User: The target is a bacterial DUF2294 family protein: MKKLDPTMAEQVAHAVRVFQEQRTGYSPKAVTVVLSDDTLVVTLHEALSPAEKALSRTPEGAIQVQEYHRQLFRDSVDILRQEIKRITGVAVGEAAAEVETTTGAMVHAFTTGTMVQVFQLARRISMEVWSGNGSGDQPHTAEGLSC
The starting minibinder is: SRKLTPAEKKRKLEEAGAEILRALRELGVPEAERREIERLLKQAIARSDKPKDAESKRIRQKAYKRINAAIHRHPDEAEDLMKALIEFKLTMSQ

A model of the two together, with the target as the first chain:
Amino acid sequence: MKKLDPTMAEQVAHAVRVFQEQRTGYSPKAVTVVLSDDTLVVTLHEALSPAEKALSRTPEGAIQVQEYHRQLFRDSVDILRQEIKRITGVAVGEAAAEVETTTGAMVHAFTTGTMVQVFQLARRISMEVWSGNGSGDQPHTAEGLSC
Amino acid sequence: SRKLTPAEKKRKLEEAGAEILRALRELGVPEAERREIERLLKQAIARSDKPKDAESKRIRQKAYKRINAAIHRHPDEAEDLMKALIEFKLTMSQ
Repeated sequence: MKKLDPTMAEQVAHAVRVFQEQRTGYSPKAVTVVLSDDTLVVTLHEALSPAEKALSRTPEGAIQVQEYHRQLFRDSVDILRQEIKRITGVAVGEAAAEVETTTGAMVHAFTTGTMVQVFQLARRISMEVWSGNGSGDQPHTAEGLSC
Repeated sequence: SRKLTPAEKKRKLEEAGAEILRALRELGVPEAERREIERLLKQAIARSDKPKDAESKRIRQKAYKRINAAIHRHPDEAEDLMKALIEFKLTMSQ
């Protein structure tokens, strides 16, 4: 059975995972990729090692870990730009990265001057609620016993 | 906050390097491995005036790879080593 070719999103996720692991020795639990128009957002889930989590328990340590990962990204961004261009055929304009030390999530944003804001929710929202599928019914005098 | 002079940068790098070596010893990393890391860190510090130079980057990457391998081998005990490595990297970029 032949393998299916990876999507561009899968290739970007793989490139980011490999590079992060090579530079830190630690692999994130998952890497997700979202493309919205000209903006590519890569989220590295649970990307902090136990040592980094321990260091982040103090405000001073959290600042150090955040700055460390910003610097890692700055040092590697040209390589990531080249990989993304190879994968997508499109040059990267601007790039930024941030880490949330409480959850260990890291976000890489690749865009052409767009402002990106990322909000990590306390829990998942179901796709029914998010897409409005669960609210498709009109309000009515529903009987909890009727079927 | 005030920018570091080259002399202050080298002194801080030497301090962070000494903490790296102390933390490696406390983890029980073999002497031969510690000596190689020490050699690479000294070379990196000597080139700290030109951190973007290809040879400087190559030397640092060799050192960091070995230190990260030690952190990976001791995941629950490597907080001090991680802290010293971060301080070294952040100081080098200034």
Where do they meet?

Model: Binder helix 4 lies against a helical patch that includes target A51, L55, Y68 and Q71. All structures and binding changes here are computed, and no measurement confirms them.

User: What is the expected binding outcome of K83N with L90S?

Model: Probably greatly diminished binding. Binder K83 rests on target L55, and binder L90 on target E67 and Q71. The shorter, polar replacements may remove too much packing, and no reliable pose emerges.

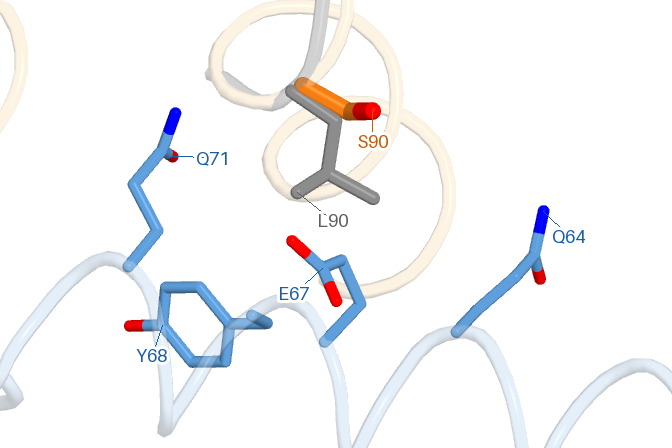
L90S overlaid on the earlier pose near target E67 and Q71, with the old side chain gray, the new orange and target residues blue. Dashes in these pictures mark polar contacts in a single prediction; the text counts only contacts that most of the models share.

User: Is the N68H, H72N variant predicted to be better, worse or the same?

Model: Better, and it becomes the running best. Both helix 3 positions previously only graze the target. Now binder H68 packs against target T24 and hydrogen-bonds to the R23 and T24 backbone, while binder N72 bonds to the target's G25 backbone. Either could supply the gain.

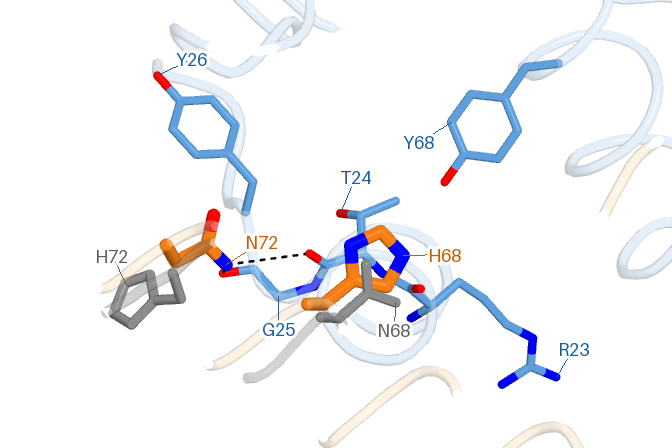
N68H and H72N beside target R23, T24 and G25.

User: Is N72H with K89E predicted to bind less well than the running best?

Model: No, better, so both carry forward. Restoring binder H72 gives up the backbone bond. Binder E89 still packs on target Y68, but loses lysine's hydrogen bond and sits near the like-charged target D75. New contacts may compensate: binder R60 forms a salt bridge with D75, binder K57 touches it, and binder H68 packs against target Y68.

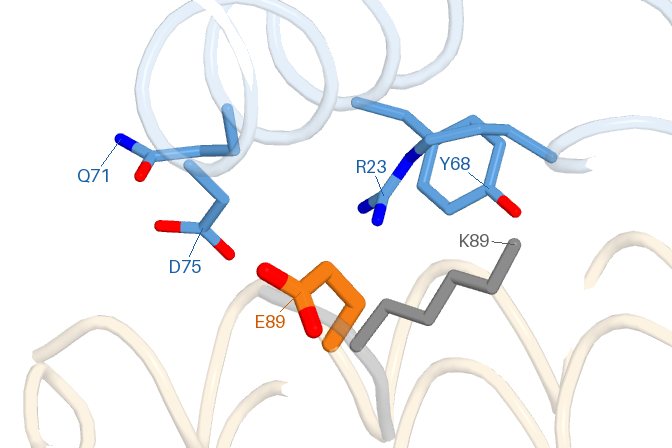
K89E near target Y68 and D75.

User: Is H68Y with L85V a predicted help, a hindrance or neither?

Model: Neither, really, so the running best stays. The binder's new tyrosine, like histidine, hydrogen-bonds to target Y68 and the backbone around R23, suggesting either polar ring can serve. In helix 4, the smaller binder V85 largely loses leucine's contact with target Y68.

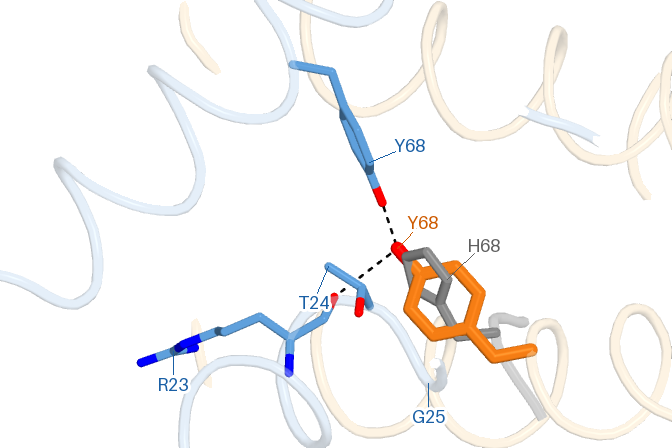
H68Y beside target R23, T24 and Y68.

User: Identify the predicted impact of I71Y with E89M.

Model: Binding strength decreases sharply. Binder Y71, in helix 3, gains a hydrogen bond to target S49, and binder M89 reaches target L72 without repelling D75. However, binder K57, H68 and P75 lose packing, so the bulky tyrosine may be shifting the fit.

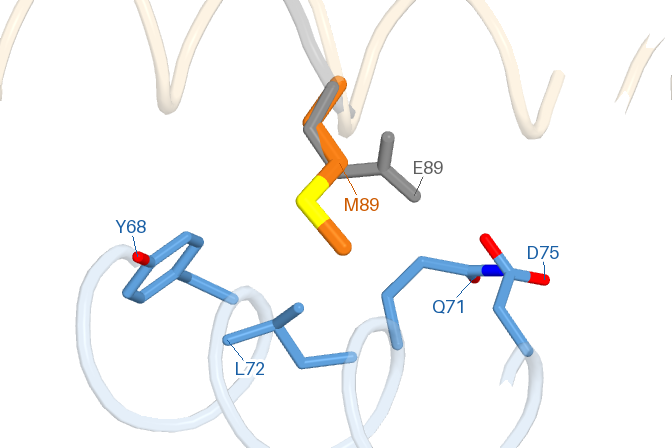
E89M near target Y68, L72 and D75.

User: What is expected of D76E with K83P?

Model: Probably much weaker binding. Binder loop residue 76 loses only a faint touch on target P50. Binder P83 still meets target L55, but proline lacks the backbone hydrogen a helix needs. Distortion of helix 4 could explain why binder E79 leaves target A54 and L55, and binder M82 leaves target A51.

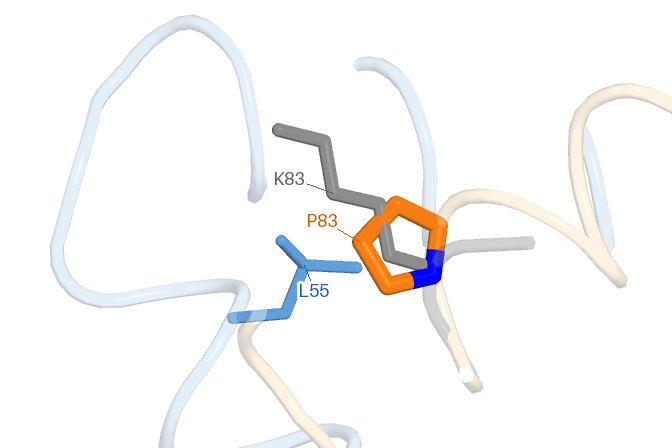
K83P beside target L55.

User: Does P75Y with M82N come out better, worse or the same in the predictions?

Model: Worse. Either residue at binder loop position 75 contacts target P50. Binder M82 spans target A51, E52, L55 and Y68, whereas the short, polar asparagine reaches only A51 and L55, plausibly underfilling the site.

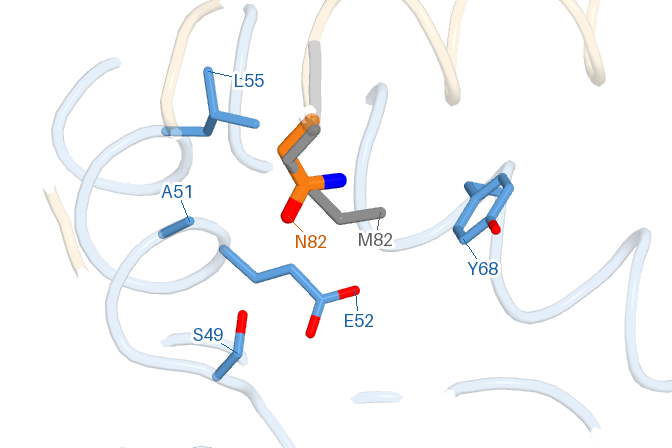
M82N among target A51, E52, L55 and Y68.

User: Should we expect H72Q with L85N to bind less well?

Model: Yes, far less well. Binder Q72 gains a bond to the target's G25 backbone and binder Y64 gains contacts, but the R60 salt bridge disappears and binder N85 scarcely reaches target Y68. Valine lost that contact too without evident cost, so asparagine's polarity or poor helix preference may matter more.

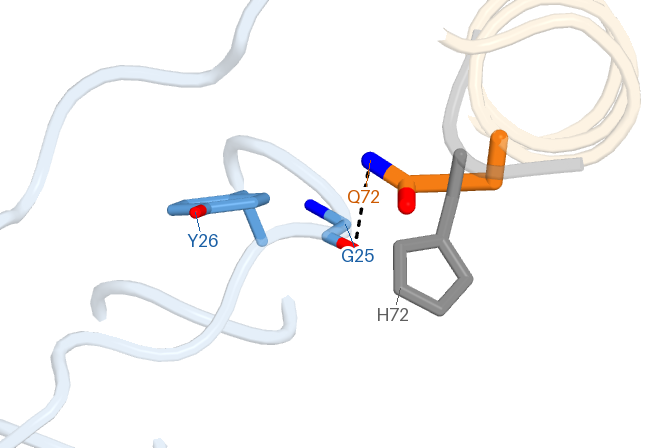
H72Q beside target G25 and Y26.

User: What is the computed verdict on R60E with M82Q?

Model: A hindrance. Reversing the charge at binder position 60 removes the salt bridge to target D75. Binder Q82 keeps most of methionine's contacts, but it, H68 and L85 all stop packing on target Y68. A new salt bridge from binder E89 to target R23 apparently cannot compensate.

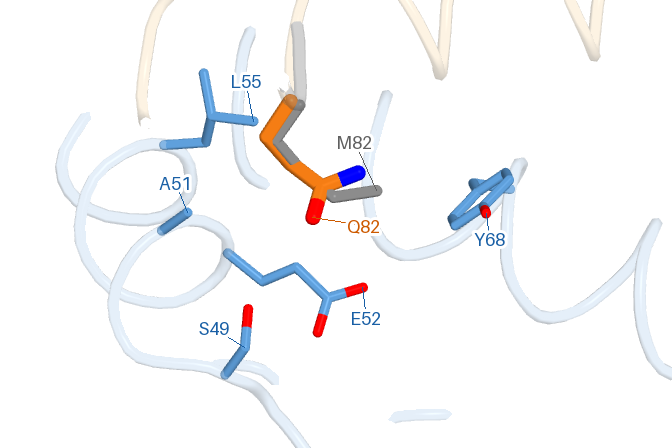
M82Q among target A51, L55 and Y68.

User: How do H72Y and E89P affect modelled binding strength?

Model: It decreases. Binder Y72 gains packing on target Y26, and binder P89 keeps touching target Y68. Further along, binder L90 loses target Q64 and binder S93 loses its hydrogen bond to target Q71, consistent with proline disturbing the end of helix 4.

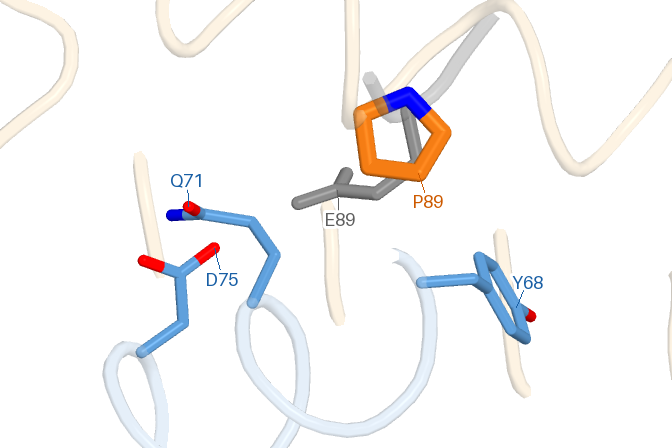
E89P near target Y68, Q71 and D75.

User: What outcome is expected from P75I with M82Y?

Model: Probably greatly diminished binding. Binder I75 retains target P50. Binder Y82 hydrogen-bonds to target E52 but loses A51. Its rigid ring may fit less well than flexible methionine, or the loop may need its proline.

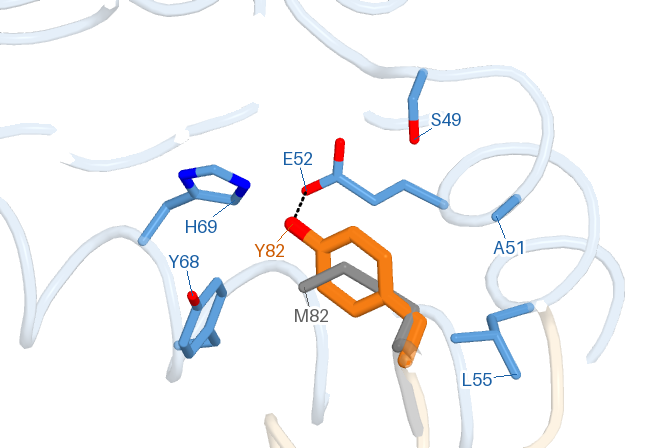
M82Y among target A51, E52, L55 and Y68.

User: Is the E55K, E89Y variant modelled as better, worse or the same?

Model: Better, making it the running best. Binder position 55, in helix 3, has no lasting target contact either way. Binder Y89 packs against target Y68, Q71 and L72, and replaces the charge repulsion at target D75 with a hydrogen bond. Binder L90 also gains packing, though the R60 salt bridge goes. Tyrosine is the likelier contributor, but it is not tested alone.

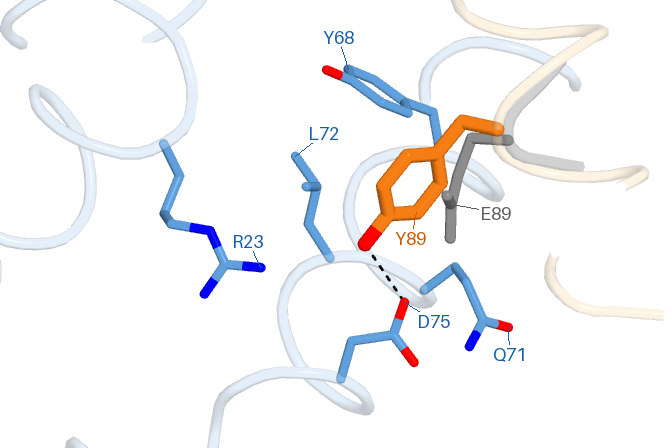
E89Y among target Y68, Q71, L72 and D75.

User: Is Q61E with H72N predicted to bind less well?

Model: No, about as well, and neither is kept. Binder position 61, in helix 3, stays clear of the target. Binder N72 adds bonds to the target's T24 and G25 backbone, which may merely replace bonds to water.

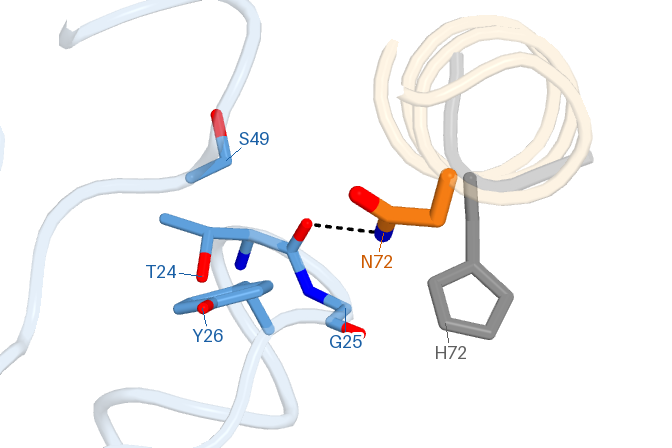
H72N beside target T24 and G25.

User: Are A16L and Q43K expected to help or hinder?

Model: Neither, really. They sit in binder helices 1 and 2, away from the target. Binder M82 picks up target L55 and binder E87 bonds to target Q64, but the running best stands.

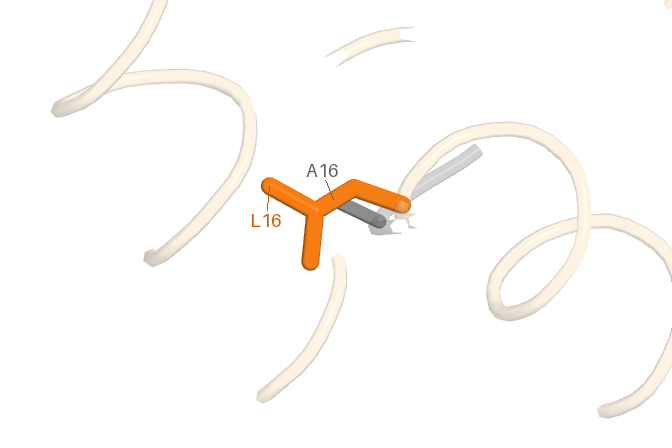
A16L, with no target residue near enough to draw.

User: Identify the computed impact of E79V with M82R.

Model: Binding strength falls steeply. Binder V79 adds target A51 to its contacts with A54 and L55. Binder R82 bonds to the target's T24 backbone but leaves Y68, and binder H68, P75 and I86 each lose a contact. A charge probably suits this largely nonpolar spot poorly.

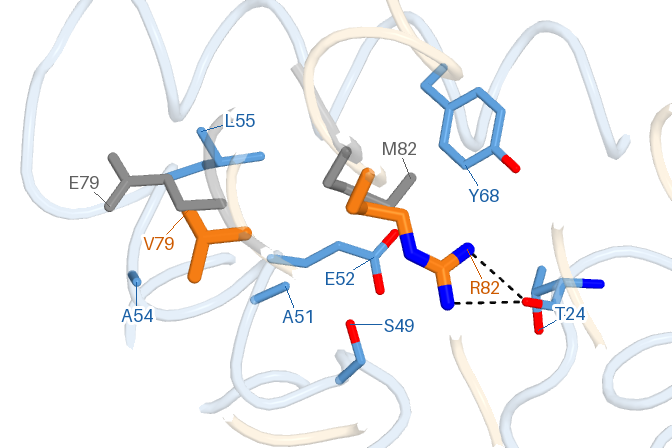
M82R and E79V near target T24, A51, L55 and Y68.

User: What is the expected outcome of Q61E with R66N?

Model: Probably unchanged binding, so neither carries forward. These binder helix 3 positions make no sustained target contact before or after, although binder M82 gains target L55.

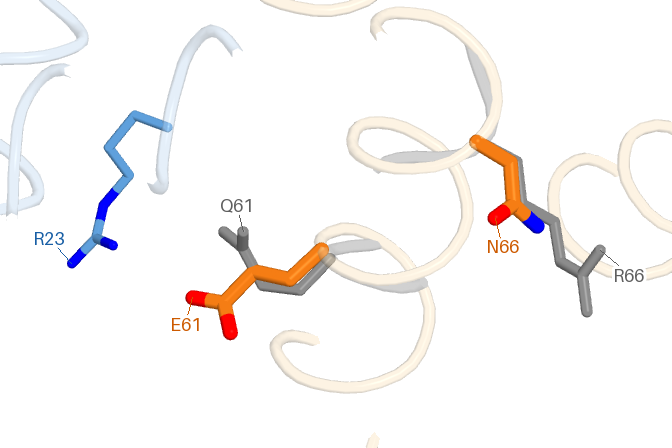
Q61E and R66N with target R23.

User: Is P75I with E79A predicted to be better, worse or the same?

Model: Far worse. Binder I75 still meets target P50, but alanine is too short to reproduce binder E79's packing on target A54 and L55. Every variant replacing binder P75 does worse despite keeping its contact, hinting that proline shapes the loop.

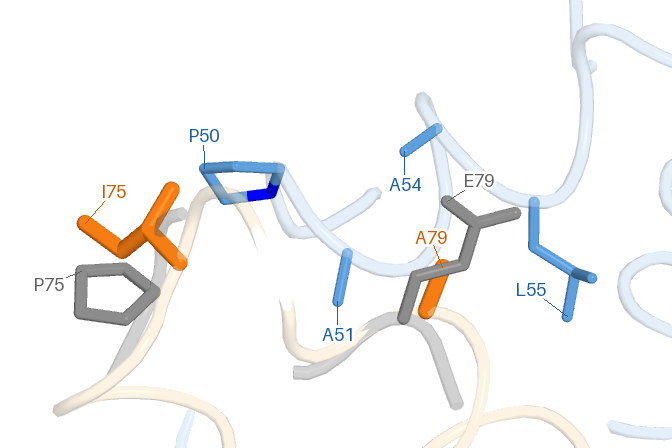
E79A and P75I near target P50, A54 and L55.

User: Which design is best overall, and what does this target want?

Model: The design from the E55K, E89Y round is predicted to bind far better than the start, with a confidently modelled interface. Its net substitutions are E55K, N68H and K89Y: SRKLTPAEKKRKLEEAGAEILRALRELGVPEAERREIERLLKQAIARSDKPKDAKSKRIRQKAYKRIHAAIHRHPDEAEDLMKALIEFYLTMSQ

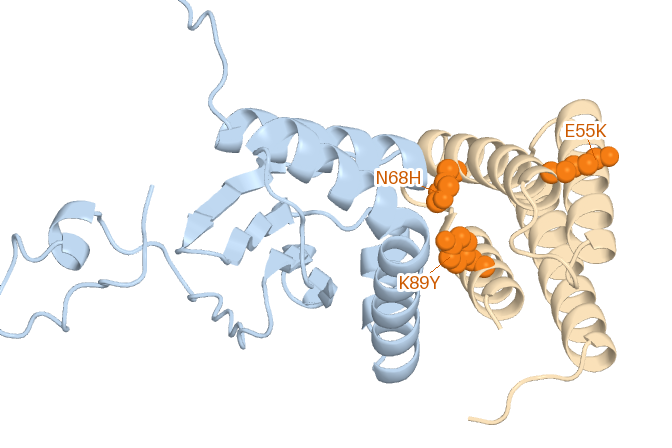
The final complex, with the target pale blue, the binder pale orange and side chains changed from the start as orange spheres.

Substitutions come in pairs, so individual preferences are inferences. The predictions favor an unbroken binder helix 4 with substantial side chains: E79 and K83 against target L55, flexible, nonpolar M82 between target A51 and Y68, and I86 and L90 along the target helix bearing Y68. At binder position 89 they favor tyrosine, whose ring packs while its hydroxyl reaches target D75.

They also favor a hydrogen-bonding ring at binder position 68, facing the target's R23 and T24 backbone, and binder P75 against target P50. They disfavor proline within helix 4, polar or charged replacements for binder M82, and short side chains at binder positions 79, 83 and 90. Extra hydrogen bonds from binder position 72 bring no consistent predicted gain.